Designing a nanobody against an ScbR family transcription factor

This site on an ScbR family autoregulator-binding transcription factor from Actinomycetes poses a mixed chemical problem. Its largely helical surface sets acidic side chains and arginines among leucines, valines and alanines. A binder has to cover the nonpolar patches without leaving the neighboring charges short of partners.

The target sequence: MPRQERAERTRQLLVEAAAASFDADGYTMTGLGDVTRLSGMSKGALYFHFGSKEQLAEAVLAGSRDGLRESIREARGSGGSTIQYLIDLCHGLARRVDDDVVFRAGLRLTGDPGLDASICPSPQTSWVLMVRLLLKRAADRREVRTDAPVEVTATLLAAAVTGVEVLARQDSQWLDREVITRLWRAVLPALVPPEELARLDASGSNLEPDPPFPAPDAMSPEPGTAGCSRLDATPA

The starting nanobody: QVQLVESGGGLVQAGGSLRLSCAASGSISSSAYMGWYRQAPGKQRELVAAIISKNHIVYADSVKGRFTLSRDNAKNTVYLQMNSLKPEDTAVYYCNVPSPGDYWGQGTQVTVSS

Co-folded model of the target and the binder:
């Protein structure tokens, strides 16, 4: 393995170990010794990549924004429906909260009083904006009821995603496909007209089953960027 | 509230194999950190292998190529396959899920005779 690739793999392992500790204990109660213990890496290896706990947290936050971007790209929206796209995106995000410790830890770090996150926007800020833009697009395309309260619905969906994430910290069953499906079934009749409701799949379209756990050493994921990235475009 | 139950330890001759299991009860994420540590008499507990994330497993240098860690998410169980065992692998093996609670199993004895 080339030296540059080995260093980047080590960096990513440290970010993931930090994420595991941040997810379990929060920012304040995580020490650098916890990160070295969980990763099996030396203090020297840790300090080579990160000068502080704050830099580790920034890397976790950056990785969580990359995870949000990936989920945005992966959601399909069968039949070109903007509402179906949003349903699919919510199901995909629930899977990512369950599957991706960096994504989950980044959500937990948002609003932590021990962390100055003023430089990089949080994943929740990006999520609120995305929901608002998608609902506006759906209204412009006449996918929603003419009497639908689009801004209130955007607020409700943003609050629901946050609430489900918080509840999932105590019981991951809150992320189950059936739970997310039932929430959508409760919301959709007030949001969309009956003819559109009949076309929608509240359980999500084009979702893959959970994959089996991969074999050891099967691959390294490409790491997220070290710097902050602005969340870009509304999906097509 | 998670409880961890280790099994699969025992006495084996050098060069032999054992498979350890750690079953977690309670609700934990399918991507939660789960690791195996070991402690020989008079030594500190050391990391053997851990699933850090969905895609990353780490191994101590002393066990690379001989031990394989895997996870059955449906059963919330990790397995440590230990091949080509050496007397130096003799230890109590503990399963760990980090805080809150820093859950550890009770340990399972692995003894490798010469």
């Amino acid at each position: 393995m080339p030296r540059q690739e080995r260093a980047e793999r080590t960096r990513q392992l440290l970010v993931e170990a930090a994420a595991a500790s941040f997810d379990a204990d929060g920012y304040t109660m995580t020490g650098l010794g916890d990160v070295t213990r969980l990763s099996g890496m030396s203090k020297g290896a840790l300090y080579f990549h990160f000068g502080s706990k704050e830099q580790l947290a920034e890397a976790v936050l950056a990785g969580s924004r990359d995870g949000l971007r990936e989920s945005i790209r992966e959601a399909r929206g069968s039949g070109g429906s903007t509402i179906q796209y949003l349903i699919d995106l919510c199901h995909g995000l629930a899977r990512r909260v369950d599957d991706d410790v960096v994504f989950r830890a980044g959500l937990r770090l948002t609003g932590d009083p021990g962390l100055d996150a003023s430089i990089c926007p949080s994943p929740q800020t990006s999520w609120v904006l995305m929901v608002r833009l998608l609902l506006k697009r759906a209204a412009d395309r006449r996918e929603v009821r003419t009497d639908a309260p689009v801004e209130v619905t955007a607020t409700l969906l943003a609050a629901a995603v946050t609430g489900v994430e918080v509840l999932a910290r105590q019981d991951s069953q809150w992320l189950d496909r059936e739970v997310i499906t039932r929430l959508w079934r409760a919301v959709l009749p007030a949001l969309v007209p009956p003819e559109e409701l009949a076309r929608l799949d509240a359980s999500g379209s084009n979702l893959e089953p959970d994959p089996p756990f991969p074999a050891p050493d099967a691959m390294s994921p490409e790491p997220g960027t070290a710097g902050c990235s602005r969340l870009d475009a509304t999906p097509a | 509230q998670v409880q961890l139950v280790e099994s699969g330890g025992g006495l084996v001759q050098a060069g032999g194999s054992l498979r350890l299991s750690c079953a977690a009860s309670g609700s934990i994420s399918s991507s939660a950190y789960m690791g195996w540590y070991r402690q020989a008499p008079g030594k500190q507990r050391e990391l053997v292998a851990a699933i850090i994330s969905k895609n990353h497993i780490v191994y101590a240098d002393s066990v690379k190529g001989r031990f394989t860690l895997s996870r059955d998410n449906a059963k919330n169980t990790v397995y440590l396959q230990m091949n080509s065992l050496k007397p130096e692998d003799t230890a109590v093996y503990y399963c760990n899920v980090p805080s809150p609670g820093d859950y550890w199993g009770q340990g399972t004895q692995v003894t490798v005779s010469s």

Residues are numbered sequentially along each chain, without an antibody numbering scheme. All structures and outcomes here come from a prediction model, and real binding may differ.

At the start, the nanobody's CDR1 loop met the target's D98, D99 and R104, while CDR2 lay against target L13, E16 and F213. CDR3 and nearby nanobody residues covered target R37 and L38. Each variant made one or two changes to the nanobody and was compared with the parent sequence, meaning the best design up to that point.

1. The first variant combined S31→G in CDR1 with I57→P in CDR2, and it ranked far lower. The model could not place it reliably. S31 had hydrogen-bonded to target R104 and the backbone of D98 and D99, while I57 had rested against target F213 and P216. Glycine removes a hydroxyl and proline restricts the backbone, so either could have been responsible.

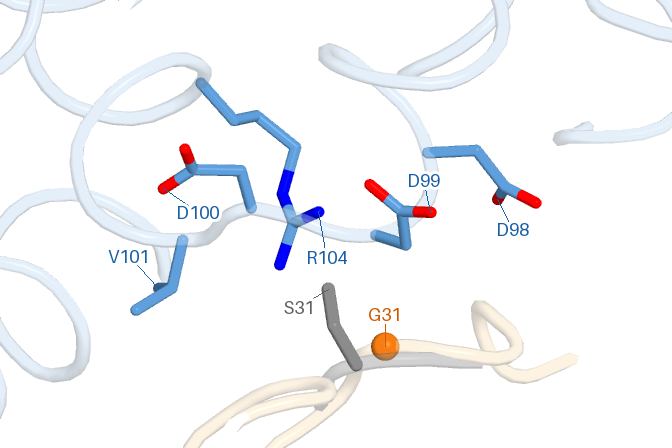
S31→G near target D98, D99 and R104, with the old side chain in gray, the new one in orange and target residues in blue. Throughout, dashed lines are the polar contacts of just the one model drawn; some don't hold up in repeat predictions, and the text doesn't count them.

2. S30→Y in CDR1 ranked far lower, with no dependable pose. The serine had made hydrogen bonds to target D98 and D99. Tyrosine also has a hydroxyl, but carries it at the end of a long ring, which may not have fitted there.

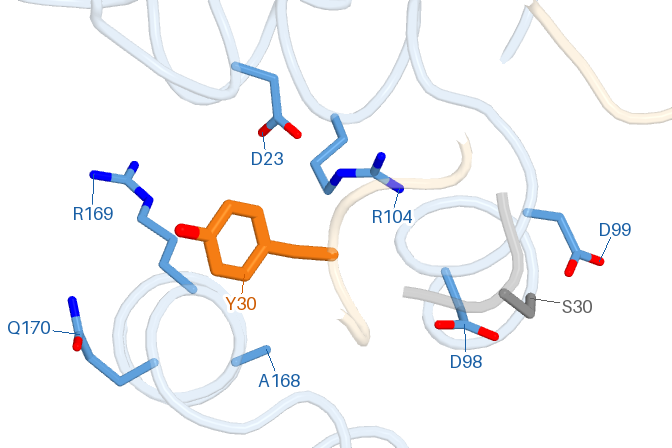
S30→Y laid onto the earlier design's pose, near target D98, D99 and R104.

3. Pairing I52→M in CDR2 with S99→Y in CDR3 gave a much lower rank and left the binding arrangement uncertain. I52 had leaned on target E16, and the nanobody's S99 had only grazed target A24 and D25. Both changes alter side-chain shape, but their effects could not be separated.

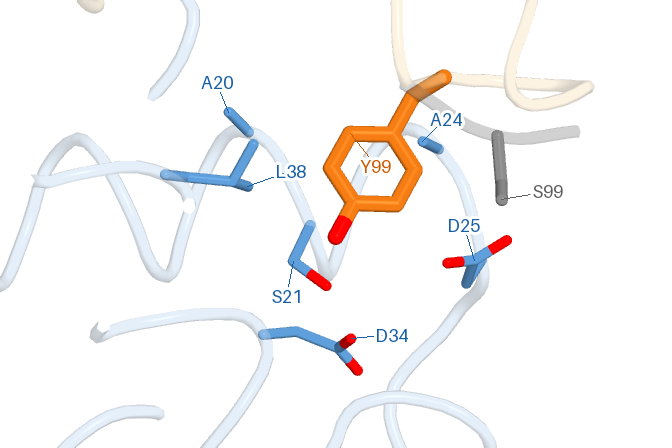
S99→Y laid onto the earlier design's pose, near target A20, A24 and D25.

4. With S29→W in CDR1, the variant ranked far higher. The serine had offered a hydrogen bond to target R104, whereas tryptophan spread across target V97, D98, R104, A168, S172 and L175. A broad ring can cover nonpolar groups and lie against arginine, which probably suited this patch. The pose shifted, and the nanobody's S30 and S31 gained hydrogen bonds to target D98, although its Y37 lost one to target R37. W29 joined the parent sequence.

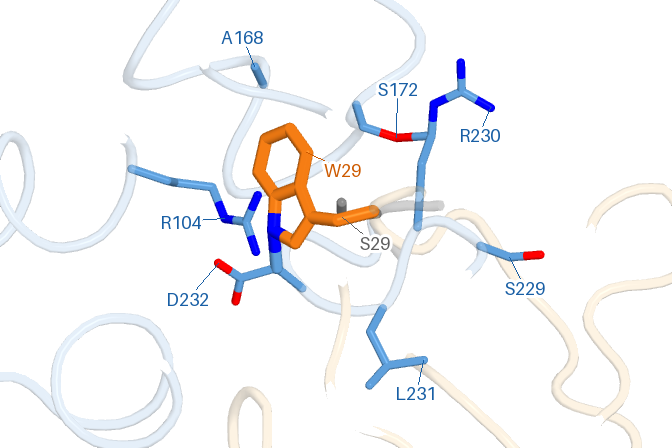
S29→W with target R104, A168 and S172.

5. S31→P ranked far lower, and no trustworthy complex emerged. S31 had been hydrogen-bonded to target R104 and the backbone of D98, partly through its own backbone. Proline has neither a hydroxyl nor a backbone NH, so it likely disrupted this close polar fit.

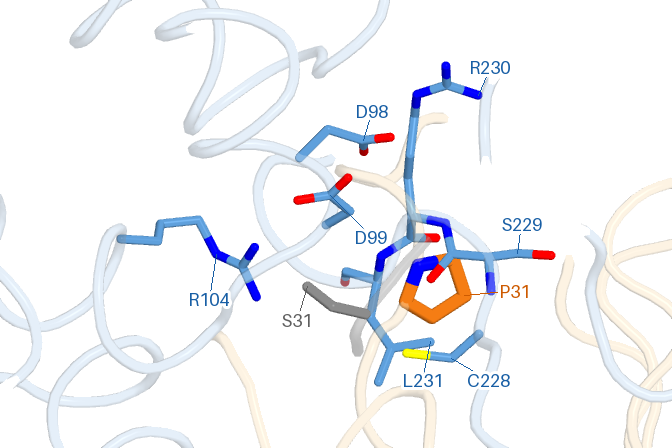
S31→P laid onto the earlier design's pose, near target D98, D99 and R104.

6. Next came I28→F in CDR1 with P100→G in CDR3, and the pair ranked higher. Position 28 only brushed target S172 with either residue. P100 had been at the edge of target A24 and D25, but glycine formed a backbone hydrogen bond to D25. The pose shifted, bringing the nanobody's P98 against target A20. A freer CDR3 backbone is a plausible explanation, though neither change was tested alone. Both were carried forward.

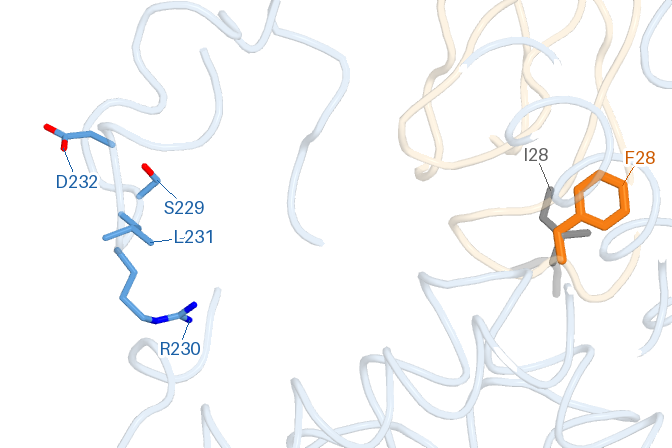
I28→F with target residues S229 to D232.

7. W29→L ranked lower. Leucine still touched target D98, R104 and S172 but no longer reached V97, A168, R169 or L175. The nanobody's S30 also lost a hydrogen bond to the backbone of target D98. A smaller hydrophobic group apparently could not span this patch.

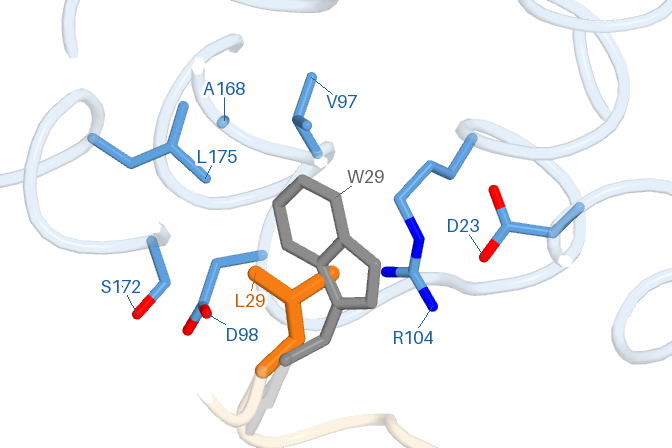
W29→L among target V97, D98, R104, A168, S172 and L175.

8. Together, F28→I and P98→L in CDR3 earned a higher rank. The restored isoleucine remained peripheral. Leucine kept proline's contacts with target A20 and L38 and added A24, suggesting a better fit to this nonpolar helical surface. Elsewhere, the nanobody's Y37 regained its hydrogen bond to target R37 and its N55 gained one to target E16, while a few other contacts went. Leucine is the likelier contributor, though it was not isolated. The parent sequence now carried W29, L98 and G100, with position 28 back to isoleucine.

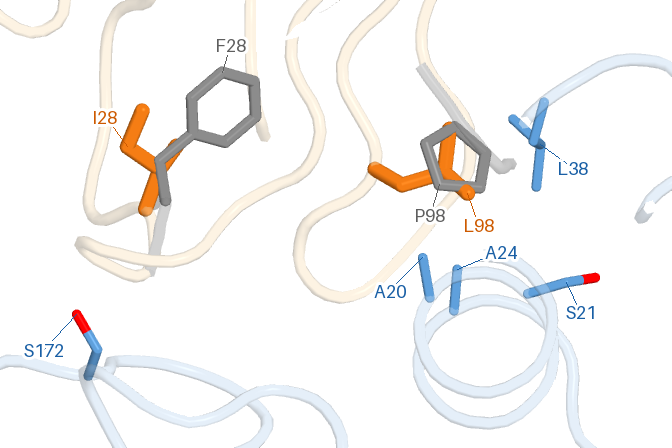
P98→L and F28→I with target A20, A24, L38 and S172.

9. The variant with Y33→F in CDR1 and S53→E in CDR2 ranked far lower. Phenylalanine stayed against target L38 but could not hydrogen-bond to its backbone as tyrosine had. Glutamate gave up serine's hydrogen bond to target E16 and put a negative charge near target D100. The nanobody's N55 also lost its bond to E16. Repulsion in this acidic area is a reasonable suspect.

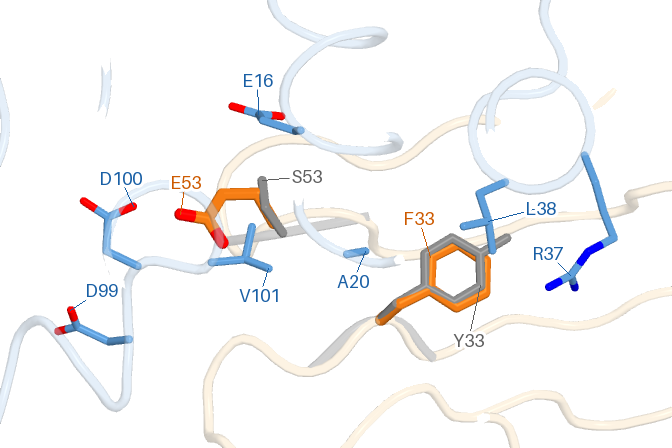
S53→E and Y33→F with target E16, L38 and D100.

10. Combining S30→I with L98→G produced a much lower rank. Isoleucine kept a backbone hydrogen bond to target D98 but lost serine's other bonds to it. Glycine gave up leucine's hold on target A20, A24 and L38, and the pose shifted. With a polar contact and a nonpolar one disturbed together, the cost could not be assigned to either.

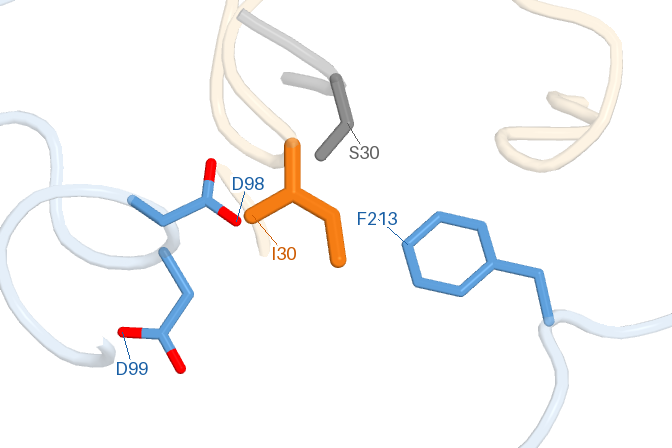
S30→I with target D98, D99 and F213.

11. W29→F with K54→P in CDR2 ranked about level with the parent sequence, which was kept. Phenylalanine covered most of tryptophan's patch, losing target V97 and adding R169. Proline largely gave up lysine's contacts with target D99 and F213. Set beside the leucine variant, this suggests that an aromatic ring matters at position 29, although the two changes may have offset each other.

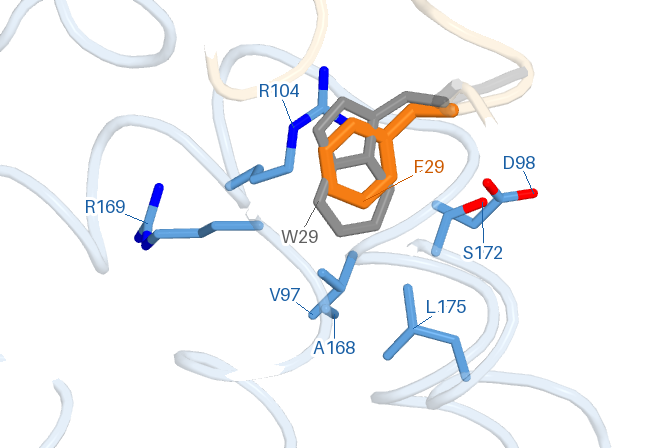
W29→F among target V97, D98, R104, A168, R169, S172 and L175.

12. Y33→F with G100→S left the rank essentially unchanged, and neither was adopted. Phenylalanine again touched target L38 without the hydrogen bond. G100 by now only skimmed the target, whereas serine bonded to the backbone of target R169. Unless that bond compensated, the tyrosine hydroxyl was dispensable, which points to S53→E as the main problem in variant 9.

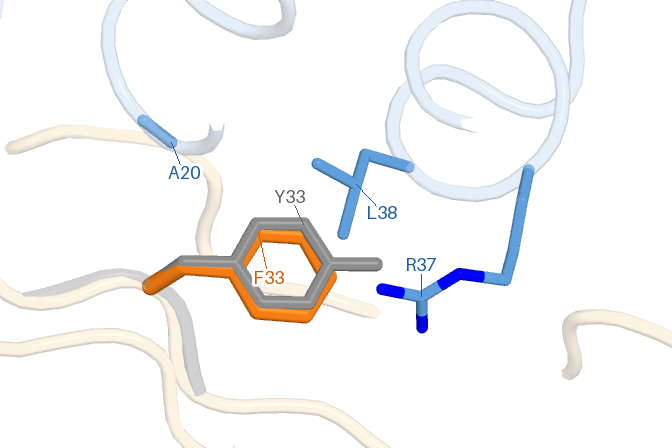
Y33→F with target A20, R37 and L38.

13. S30→H ranked about the same, so serine stayed. In a shifted pose, histidine hydrogen-bonded to target D98 through both backbone and side chain, though serine's bond to the D98 backbone was gone. Position 30 could therefore accept some extra bulk, perhaps because histidine could still partner the aspartate.

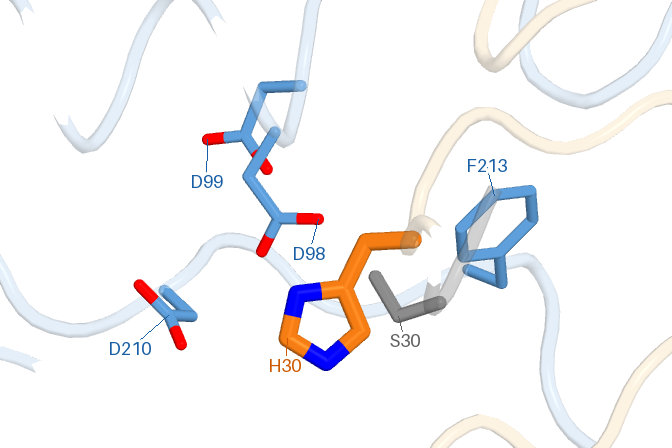
S30→H with target D98, D99, D210 and F213.

14. Y33→I together with I52→K ranked far lower. Isoleucine at 33 touched target A20 instead of L38. Lysine at 52 reached target L38 and its backbone and stayed near S39, but lost the contacts I52 had made with target L13, E16 and A17. Removing the ring or placing a charge on this partly nonpolar surface could each have hurt.

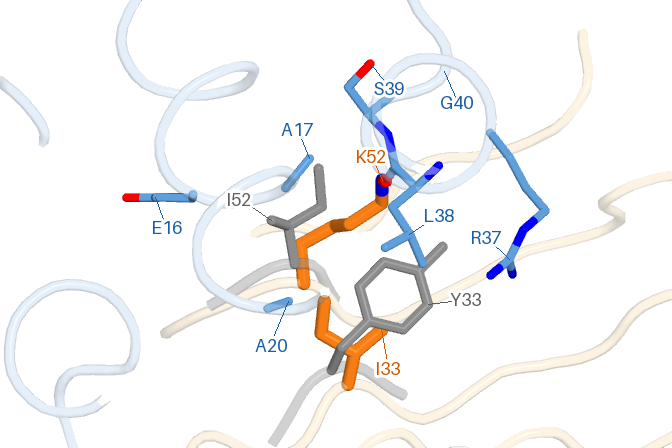
I52→K and Y33→I with target E16, A17, A20, L38 and S39.

15. S30→D ranked far lower. The pose shifted, and position 30 left target D98 to hydrogen-bond with target S172, close to the like charge of D171. The nanobody's W29 lost contact with target V97, D98 and R104. Repulsion from the target's D98 and D99 probably displaced the loop.

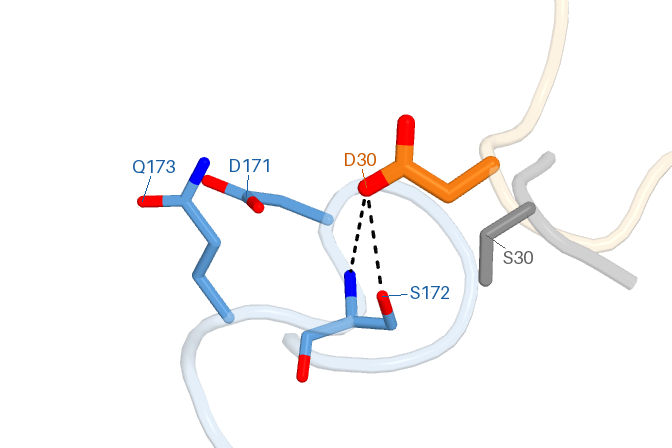
S30→D with the old binder laid onto the new pose, near target D171, S172 and Q173.

16. S53→P made little difference to the rank and was not kept. Proline gave up serine's hydrogen bond to target E16 and settled against target V101. Since that bond could be traded away, the added charge looks the better explanation for glutamate's result at this position.

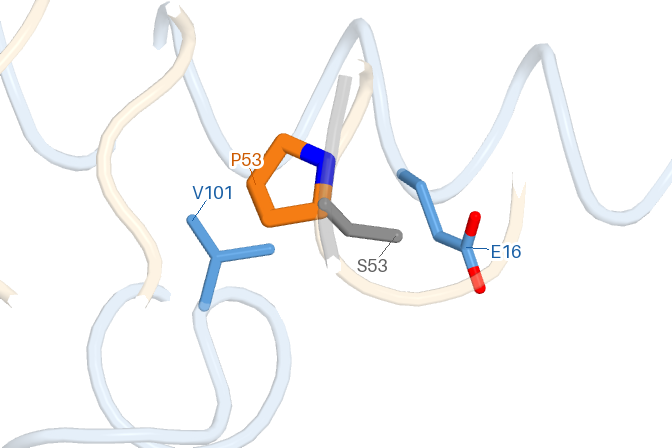
S53→P with target E16 and V101.

The best design overall was variant 8, which differed from the start by S29→W, P98→L and P100→G. It ranked far higher than the starting nanobody, and its interface was predicted with confidence.

The final sequence: QVQLVESGGGLVQAGGSLRLSCAASGSIWSSAYMGWYRQAPGKQRELVAAIISKNHIVYADSVKGRFTLSRDNAKNTVYLQMNSLKPEDTAVYYCNVLSGGDYWGQGTQVTVSS

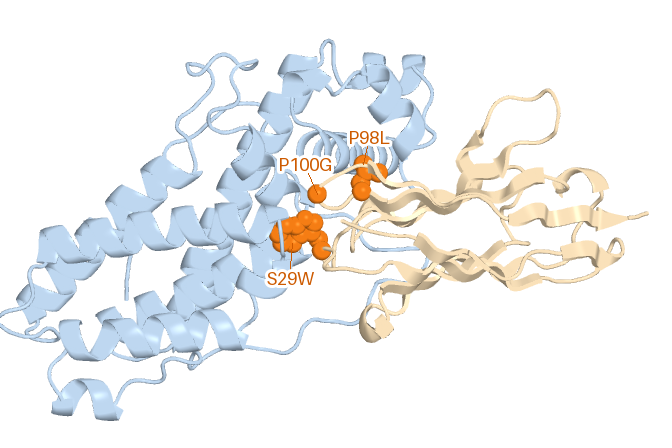
The final complex, with the target in pale blue, the nanobody in pale orange and the side chains that differ from the start as orange spheres.

For this target, the predictions favor a broad aromatic side chain at nanobody position 29, covering the patch around target R104, A168 and L175. Beside it, they favor polar residues that hydrogen-bond around target D98: serine or histidine at 30, and serine at 31. With less certainty, because these changes came in pairs, they favor leucine at 98 against target A20, A24 and L38, an aromatic ring at 33, isoleucine at 52, and glycine or serine at 100. The modelled interface also uses the nanobody's Y37, N96 and D102 to engage target R37, and its N55 and H56 to engage target E16, though none of these was varied. The predictions argue against leucine at 29, tyrosine at 30, proline at 31, and negative charge facing the target's acidic residues, at position 30 and probably at 53.